# An antibody Fv against IspD, residue by residue

The target was 2-C-methyl-D-erythritol 4-phosphate cytidylyltransferase (IspD) from Wigglesworthia glossinidia brevipalpis.

Target sequence: MINHPEIIVIFPAAGIGKRMGYKYPKQYIKIKNKTILEHSISLFIDKIYVKKILIAINKKDYWFNKLSILKNKKINIVIGGKSRTESVISALKFVSKVDWVLVHDAVRPCLHKNDLNKLLKVINISPFGAILAAPIYDTVKKSYGNFISHTIKRNKLWRALTPQLFNLKILINCLKIITSKGEIITDESSALEKCGYKLNLVHGRSDNIKITYPEDLNFANFFINNIKE

Starting Fv, with heavy (HC) and light (LC) chains each numbered sequentially: VH: QVQLVQSGAEVKKPGSSVKVSCKASGGYFSDYAMHWVRQAPGQGLEWIGYIVPLMGTRDYNQKFKDKATITADESTNTAYMELSSLRSEDTAVYYCARESYRGFEYLFDYWGQGTLVTVSS VL: DIQMTQSPSTLSASVGDRVTITCSASSSISNMHWYQQKPGKAPKLLIYAASSLESGVPARFSGSGSGTEFTLTISSLQPDDFATYYCQQHNSYPYTFGQGTKVEVK

In silico complex, binder last:
């Protein structure tokens, strides 16, 4: 009906967030009177090319219905699963009539517009997709129990960030294959890797943090002040 | 303040082509949809099509799909519309208009000044 | 395609008059706008989403309606308001405009 350029954005948000120590999921912690989830969505909601935003929530989620973002007609809820992968698969069942999807963490509230734009330009040069990533600048150690095993060379190593951009049909097929084999993955890009597809790395900002521990809240509060949207 | 500045008036012979430009300043270009609308003399407004420059996504009113070609250049913040195989019926003022999403609805928030294209023998 | 039909085509009015222009859609729509156009100028957005006043537009302009019937009202016509007014559906492609209503000096 409306024939705008159409990207669908998926937020897997069914997790509990036990590492934060809160009684409720960490995506609902507020920074500057908005939840982390709302901050993470905010860059996408006014984009002309975003057709729909699918948020996969826990079936026992008692907090989402209180958010004002429900009033936005682009926002749609799906019930997620036990894992990130199951939640993304659940959302993909409602995706149609687009060639590309973005998957973004519900707890990355500090994304800059320029990073999103760089990622989306990959549509013009790749049939498969891309991820945002940042270089690793700390020395990386492999452990054996509580001891250092050895230092891993950090050149050519990258922190995987989100959003991650995927060809819709390829993502669906790769996730189907991976789940049929019972393989465990930590992000959607690894499903395409395991299926032999070459994904682009797009250099993103290091301040696109994933809120994981309580101290990350202070960093997020600071970085949100400095976002140029 | 966003401004859309279009190229100047054109006089063309039947069978030729014309390329109209629309340069954006004072705001973002690449991640908005740029639309084209025409107005024949003494007539109303007709929607032609659009482009989103960031991704090169474009579409057309079926009436104009074989007439118009819409492109964009992000480096100059300029959208273009080329009209081919011109006929006298293509005589019109051609506007560019930027589309944004606010108040939970799409709308045209800024318009170019218009470009008169006259097709005569 | 959704047709937008305006009434009247031409309206003669005096400064101070209440002016009402109607716009009828051939099928139910949820997003439509009103524009003012003066000779030699681009359309100027007055009312978006049927009833929301665009920034910088005088409060004497208002819009109402839903479904298939929409109304633009000028509560007290001013000299600057003599112009042609268009409704536009922004609901589905192709976007379509009413044929226009010319408001002219009586």
């Amino acid at each position: 009906m409306i024939n705008h350029p159409e990207i669908i954005v998926i937020f897997p948000a069914a997790g509990i967030g036990k590492r934060m120590g809160y009684k409720y999921p960490k995506q609902y912690i507020k920074i500057k009177n908005k939840t982390i989830l709302e901050h993470s969505i905010s860059l996408f909601i006014d984009k002309i090319y975003v057709k729909k935003i699918l948020i996969a929530i826990n079936k026992k989620d008692y907090w989402f219905n209180k958010l004002s973002i429900l009033k936005n007609k682009k926002i749609n809820i799906v019930i997620g699963g036990k894992s990130r992968t199951e939640s993304v698969i659940s959302a993909l069942k409602f995706v149609s009539k687009v060639d590309w999807v973005l998957v973004h963490d519900a707890v990355r509230p500090c994304l800059h517009k320029n990073d999103l734009n760089k990622l989306l330009k990959v549509i013009n040069i790749s049939p498969f997709g891309a991820i945002l990533a940042a270089p690793i600048y700390d020395t990386v150690k492999k452990s054996y129990g509580n001891f250092i095993s050895h230092t891993i060379k950090r050149n050519k190593l990258w922190r995987a960030l989100t959003p991650q951009l995927f060809n819709l049909k390829i993502l669906i097929n790769c996730l189907k294959i991976i789940t049929s084999k019972g393989e465990i993955i930590t992000d959607e890009s690894s499903a395409l890797e395991k299926c032999g597809y070459k994904l682009n790395l797009v250099h993103g900002r290091s301040d696109n943090i994933k809120i994981t521990y309580p101290e990350d809240l202070n960093f997020a509060n600071f970085f949100i002040n400095n976002i140029k949207e | 303040q966003v401004q859309l500045v279009q190229s100047g008036a054109e006089v063309k012979k039947p069978g030729s082509s014309v390329k109209v430009s629309c340069k954006a300043s004072g705001g973002y270009f690449s991640d908005y949809a740029m639309h084209w609308v025409r107005q024949a003399p003494g007539q109303g407004l007709e929607w032609i099509g659009y482009i989103v420059p960031l991704m090169g996504t474009r579409d057309y009113n079926q009436k104009f799909k074989d007439k118009a070609t819409i492109t964009a250049d992000e480096s100059t913040n300029t959208a273009y519309m080329e009209l081919s195989s011109l006929r006298s019926e293509d005589t019109a003022v051609y506007y560019c208009a930027r589309e944004s999403y606010r108040g939970f609805e799409y709308l045209f928030d800024y318009w170019g000044q218009g470009t008169l294209v006259t097709v005569s023998s | 395609d959704i047709q937008m039909t305006q009434s009247p085509s031409t309206l003669s009015a005096s400064v101070g008059d209440r002016v009402t222009i109607t716009c009828s859609a051939s099928s139910s729509i949820s997003n439509m706008h009103w524009y003012q156009q003066k000779p030699g100028k681009a359309p100027k957005l007055l009312i978006y989403a049927a009833s929301s006043l665009e920034s910088g537009v005088p409060a004497r302009f208002s819009g109402s309606g839903s479904g298939t019937e929409f109304t633009l009202t000028i509560s007290s016509l001013q000299p600057d308001d003599f112009a042609t007014y268009y409704c536009q559906q922004h609901n589905s492609y192709p976007y379509t405009f009413g044929q226009g209503t010319k408001v002219e000096v009586k």

Nothing was measured in a laboratory: every structure was computed, and every effect was judged by how a predictive model rated the interface.

## Heavy-chain loop positions 101 and 55

The first step, HC Y101E in CDR-H3, scored below the starting design. It exchanged an aromatic ring for a negative charge, but neither version could be placed reliably on the target, so no contact explained the difference. The starting design remained the parent sequence.

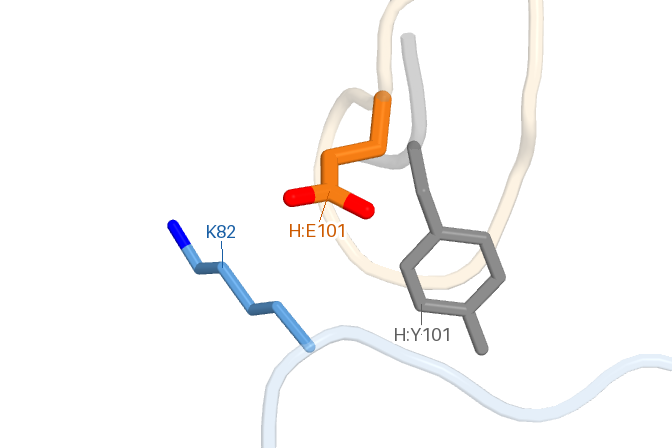
HC Y101E near target K82, with the old binder overlaid on the new pose, the old side chain gray, the new one orange and the target blue. Throughout, dashed lines are the polar contacts of just the one model drawn; a bond that most other predictions lack is treated as absent in the text.

With HC M55T, in CDR-H2, predicted binding was weaker. Threonine is shorter and more polar than methionine, though the binding geometry was too uncertain to show whether that mattered. The change was dropped.

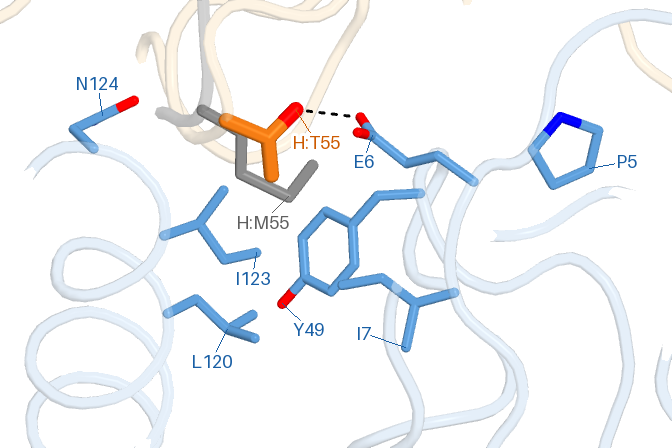
HC M55T with target P5, I7, Y49, L120 and I123.

HC M55Y was also predicted to bind worse than the parent sequence. A ring tipped with a hydroxyl left the antibody's position just as unsettled, and methionine stayed.

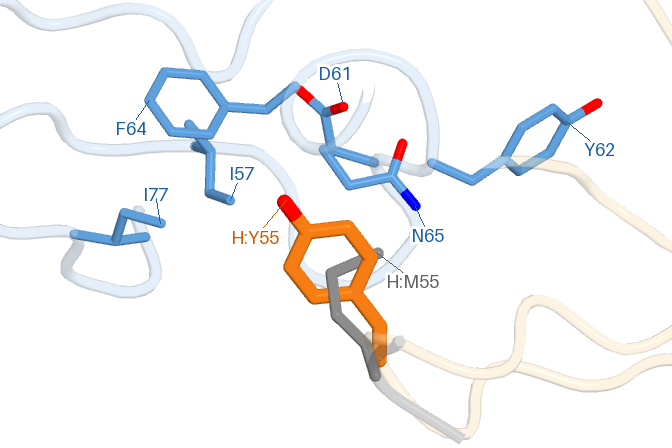
HC M55Y with target I57, Y62, F64 and I77, the old binder overlaid on the new pose.

HC M55W scored above the parent sequence and was carried forward. The model now placed the antibody with some confidence. The indole lay against target P5, I7, Y49, L120 and I123 and formed a hydrogen bond to the backbone of target L120. These side chains make a largely hydrophobic patch, which a broad, mostly nonpolar ring probably suited better than flexible methionine, small threonine or hydroxyl-bearing tyrosine.

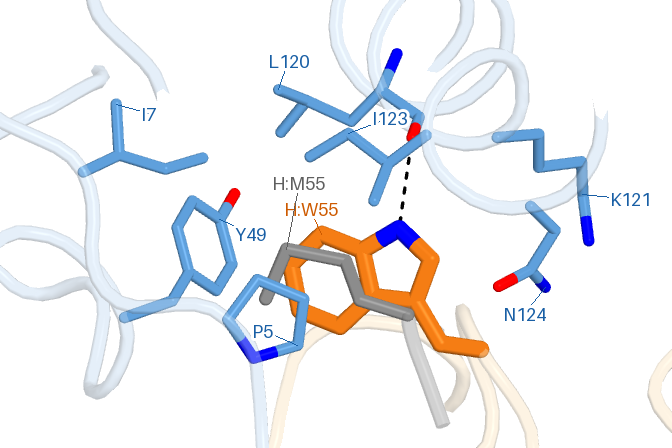
HC M55W among target P5, I7, Y49, L120 and I123.

## CDR-H2 and its neighbouring loops

HC V52H+E99V, spanning CDR-H2 and CDR-H3, made predicted binding far weaker and was not kept. In the parent sequence, HC V52 rested on target H4, while HC E99 only grazed target I48. The variant had no dependable placement. A polar ring at 52 or a nonpolar branch at 99 could have been responsible, as neither was tested alone.

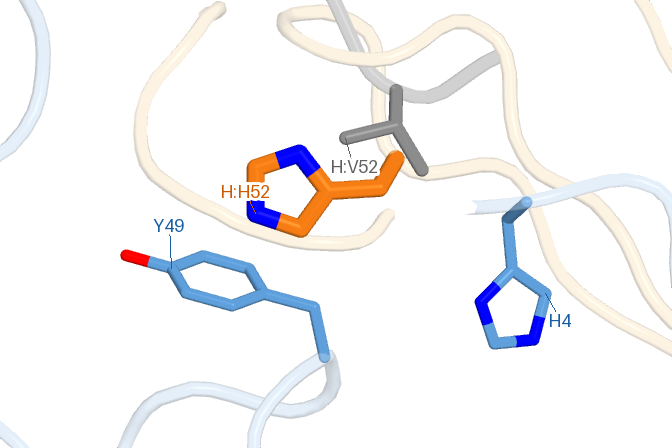
HC V52H beside target H4 and Y49.

HC Y32E+W55Q+R58H scored far below the parent sequence. Beforehand, HC Y32 in CDR-H1 had hydrogen-bonded to target D46, HC W55 had covered the hydrophobic patch, and HC R58 had made a backbone hydrogen bond with target N3. Afterwards the model could not settle on a complex. Putting a polar amide in place of the indole was a plausible cause, but the other changes may have contributed. All three were discarded.

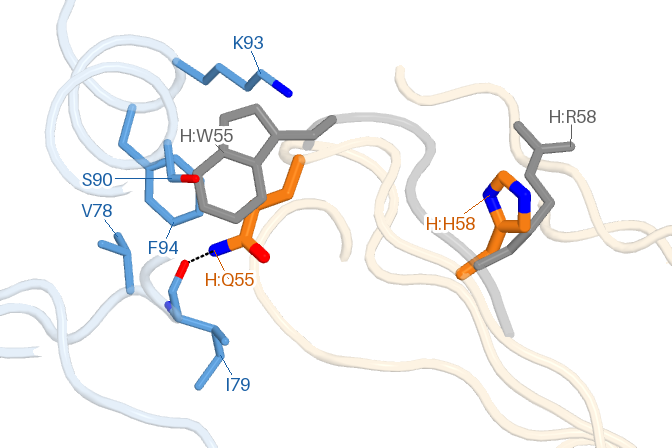
HC W55Q+R58H with target V78, I79, K93 and F94, the old binder overlaid on the new pose.

HC V52F+W55I was much less likely to bind, by the model, and the parent sequence stood. Valine's contact with target H4 and tryptophan's hold on the patch gave way to an uncertain arrangement. Both replacements were hydrophobic, which suggested that size and shape mattered too: phenylalanine may have crowded one site, or isoleucine underfilled the other.

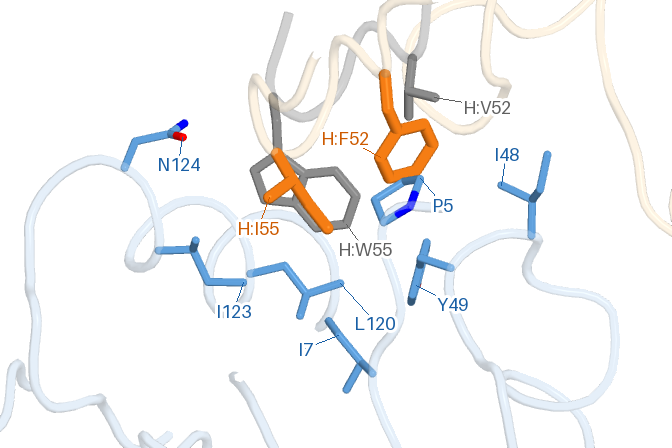
HC V52F+W55I with target P5, I7, I48, Y49 and L120.

HC V52I+R58A+E99Q was predicted to bind far better and became the parent sequence. HC I52, one carbon larger than valine, kept the contact with target H4 and also reached target I48 and Y49. HC A58 preserved the backbone hydrogen bond with target N3, which needed no arginine side chain. HC Q99, like the glutamate before it, merely brushed target I48.

The surroundings shifted as well. HC Y50 gained a hydrogen bond to target H4, and HC D59 settled against target I2 and bonded to the backbone of target N3. HC T57 lost its own bond to that backbone, HC D31 its salt bridge with target K113, and HC Y101 its contact with target K74. Fuller packing around CDR-H2 may have helped, but no single change could be credited.

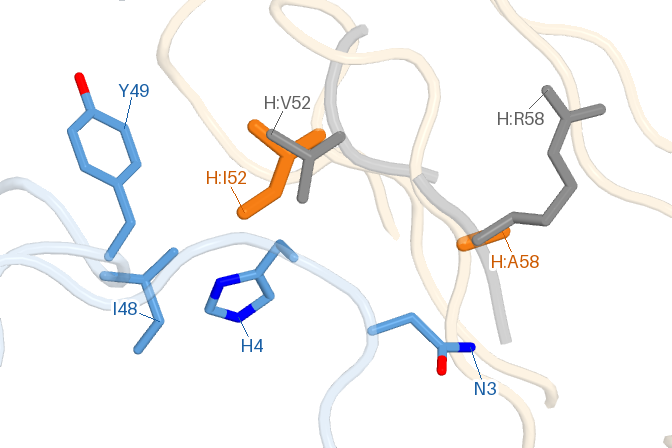
HC V52I+R58A with target N3, H4, I48 and Y49.

## Aromatic side chains of CDR-H3 and CDR-H2

HC Y106P, in CDR-H3, was expected to hurt binding greatly. The tyrosine had lain against target I48 and K74, with hydrogen bonds to target K74 and to the backbone of target K47 and I48. With proline, no trustworthy complex emerged. Proline lacks both the aromatic ring and the hydroxyl and also constrains the backbone, so lost contacts and an altered loop were both possible causes. Tyrosine was retained.

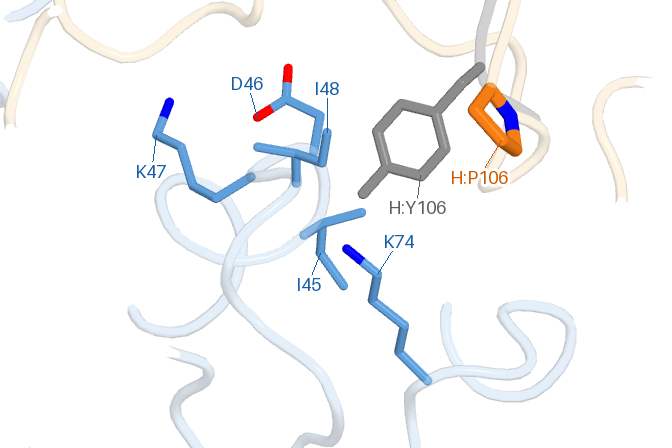
HC Y106P with target I45, D46, K47, I48 and K74.

HC W55F scored about level with the parent sequence and was not adopted. Phenylalanine still met target P5, Y49 and L120, but gave up target H4, I7 and I123 and the backbone hydrogen bond. Meanwhile HC D31 left target N117 and regained its salt bridge with target K113. A nonpolar ring on the patch apparently sufficed in this background, perhaps with some compensation from the salt bridge.

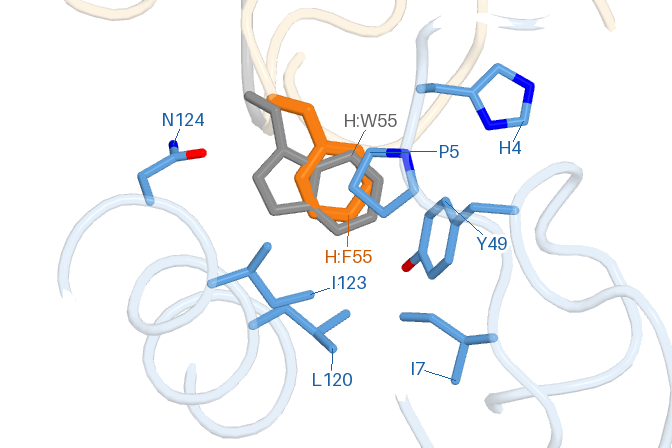
HC W55F among target H4, P5, I7, Y49, L120 and I123.

HC F104L, in CDR-H3, left predicted binding essentially unchanged, and phenylalanine stayed. Leucine touched the same target residues, K71 and N72, so that contact did not seem to require a ring. Elsewhere, HC D31 gained the salt bridge with target K113, while HC Y106 lost its bonds to the backbone of target K47 and I48.

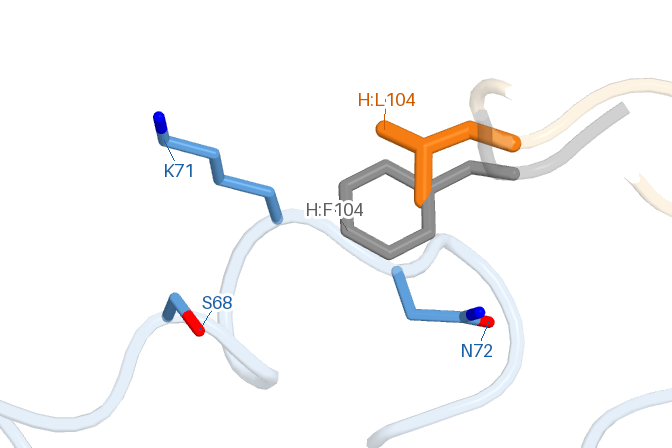
HC F104L beside target S68, K71 and N72.

With HC F104W, predicted binding was slightly stronger, and the change entered the parent sequence. Tryptophan kept target N72 and exchanged target K71 for I69, while HC Y106 added a hydrogen bond to the backbone of target D46. The larger ring's reach to a hydrophobic side chain may have accounted for the small gain.

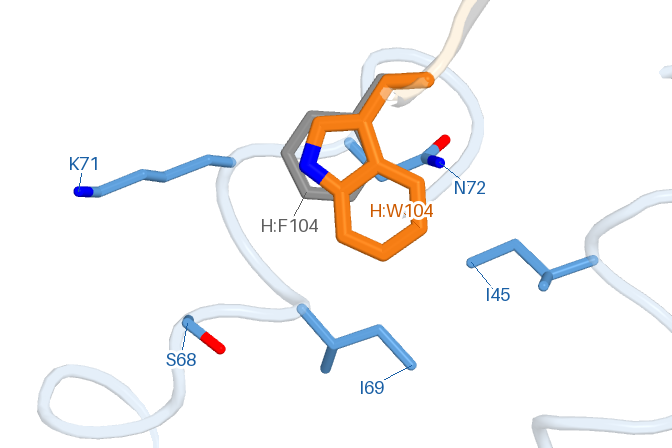
HC F104W with target I45, S68, I69, K71 and N72.

## CDR-H2 and the light chain's CDR-L3

HC L54W+W55F was predicted to bind far worse and was set aside. HC L54 had fitted against target N117, L120 and K121, on a helix beside the patch held by HC W55. The variant could not be positioned with confidence. Because HC W55F alone had been roughly neutral, suspicion fell on the bulk of tryptophan at 54, or on the pairing, although that earlier step had used a slightly different parent sequence.

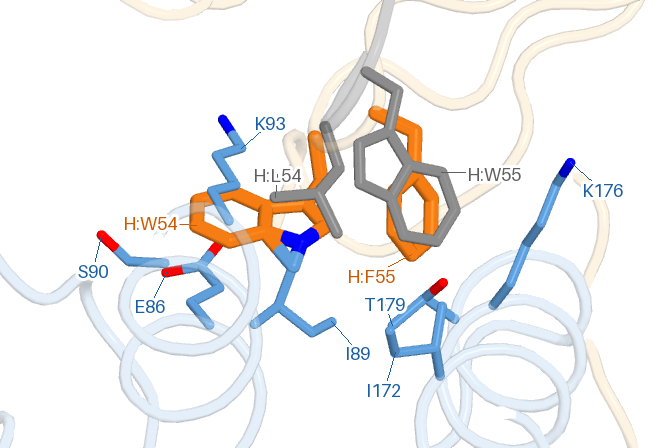
HC L54W+W55F with target E86, I89, K93 and I172, the old binder overlaid on the new pose.

LC Y93H, in CDR-L3, scored about the same as the parent sequence, which was kept. Tyrosine had leaned on target I2, whereas the smaller histidine scarcely reached it. HC D31 and Y32 gained contact with target K113, while hydrogen bonds from HC Y32 to target D46 and from HC D59 to target N3 disappeared. This light-chain contact seemed to contribute little.

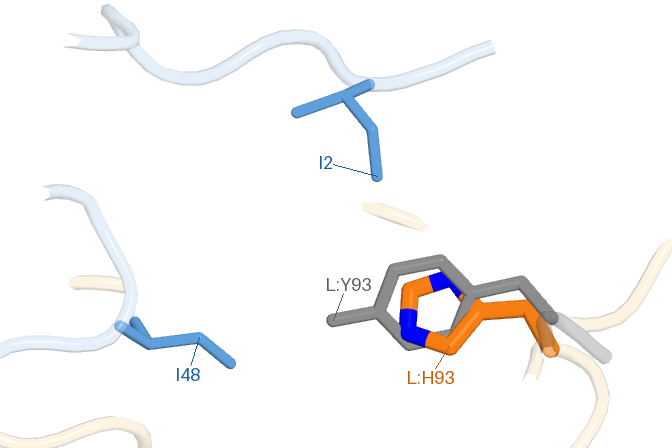
LC Y93H near target I2 and I48.

## The interface as a whole

The best design carried HC V52I+M55W+R58A+E99Q+F104W. It scored far above the starting design, and its interface was predicted with moderate confidence.

Final sequence: VH: QVQLVQSGAEVKKPGSSVKVSCKASGGYFSDYAMHWVRQAPGQGLEWIGYIIPLWGTADYNQKFKDKATITADESTNTAYMELSSLRSEDTAVYYCARQSYRGWEYLFDYWGQGTLVTVSS VL: DIQMTQSPSTLSASVGDRVTITCSASSSISNMHWYQQKPGKAPKLLIYAASSLESGVPARFSGSGSGTEFTLTISSLQPDDFATYYCQQHNSYPYTFGQGTKVEVK

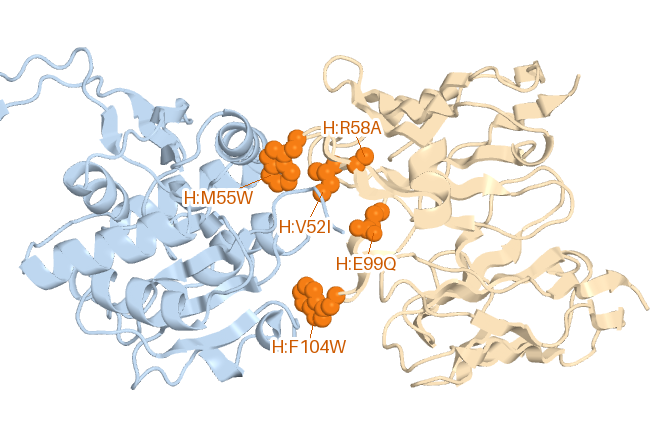
The final complex, with the target pale blue, the binder pale orange and the side chains that differ from the start as orange spheres.

The predictions favored an interface carried by CDR-H2 and CDR-H3. HC 55 called for a large, mostly nonpolar ring against target P5, Y49 and L120: tryptophan, or phenylalanine in the later background. Beside it, the model preferred designs with medium aliphatic side chains, HC I52 against target H4, I48 and Y49 and HC L54 against the helix. The support for HC I52 was shared with uncharged HC A58 and Q99. In CDR-H3, tyrosine at HC 106 supplied both packing and hydrogen bonds around target I48 and K74, and tryptophan held a slight edge at HC 104, where leucine and phenylalanine performed alike.

The predictions argued against threonine or tyrosine at HC 55, glutamate at HC 101 and proline at HC 106. They also disfavored the combinations that put a ring at HC 52 or 54, or a nonaromatic side chain at HC 55.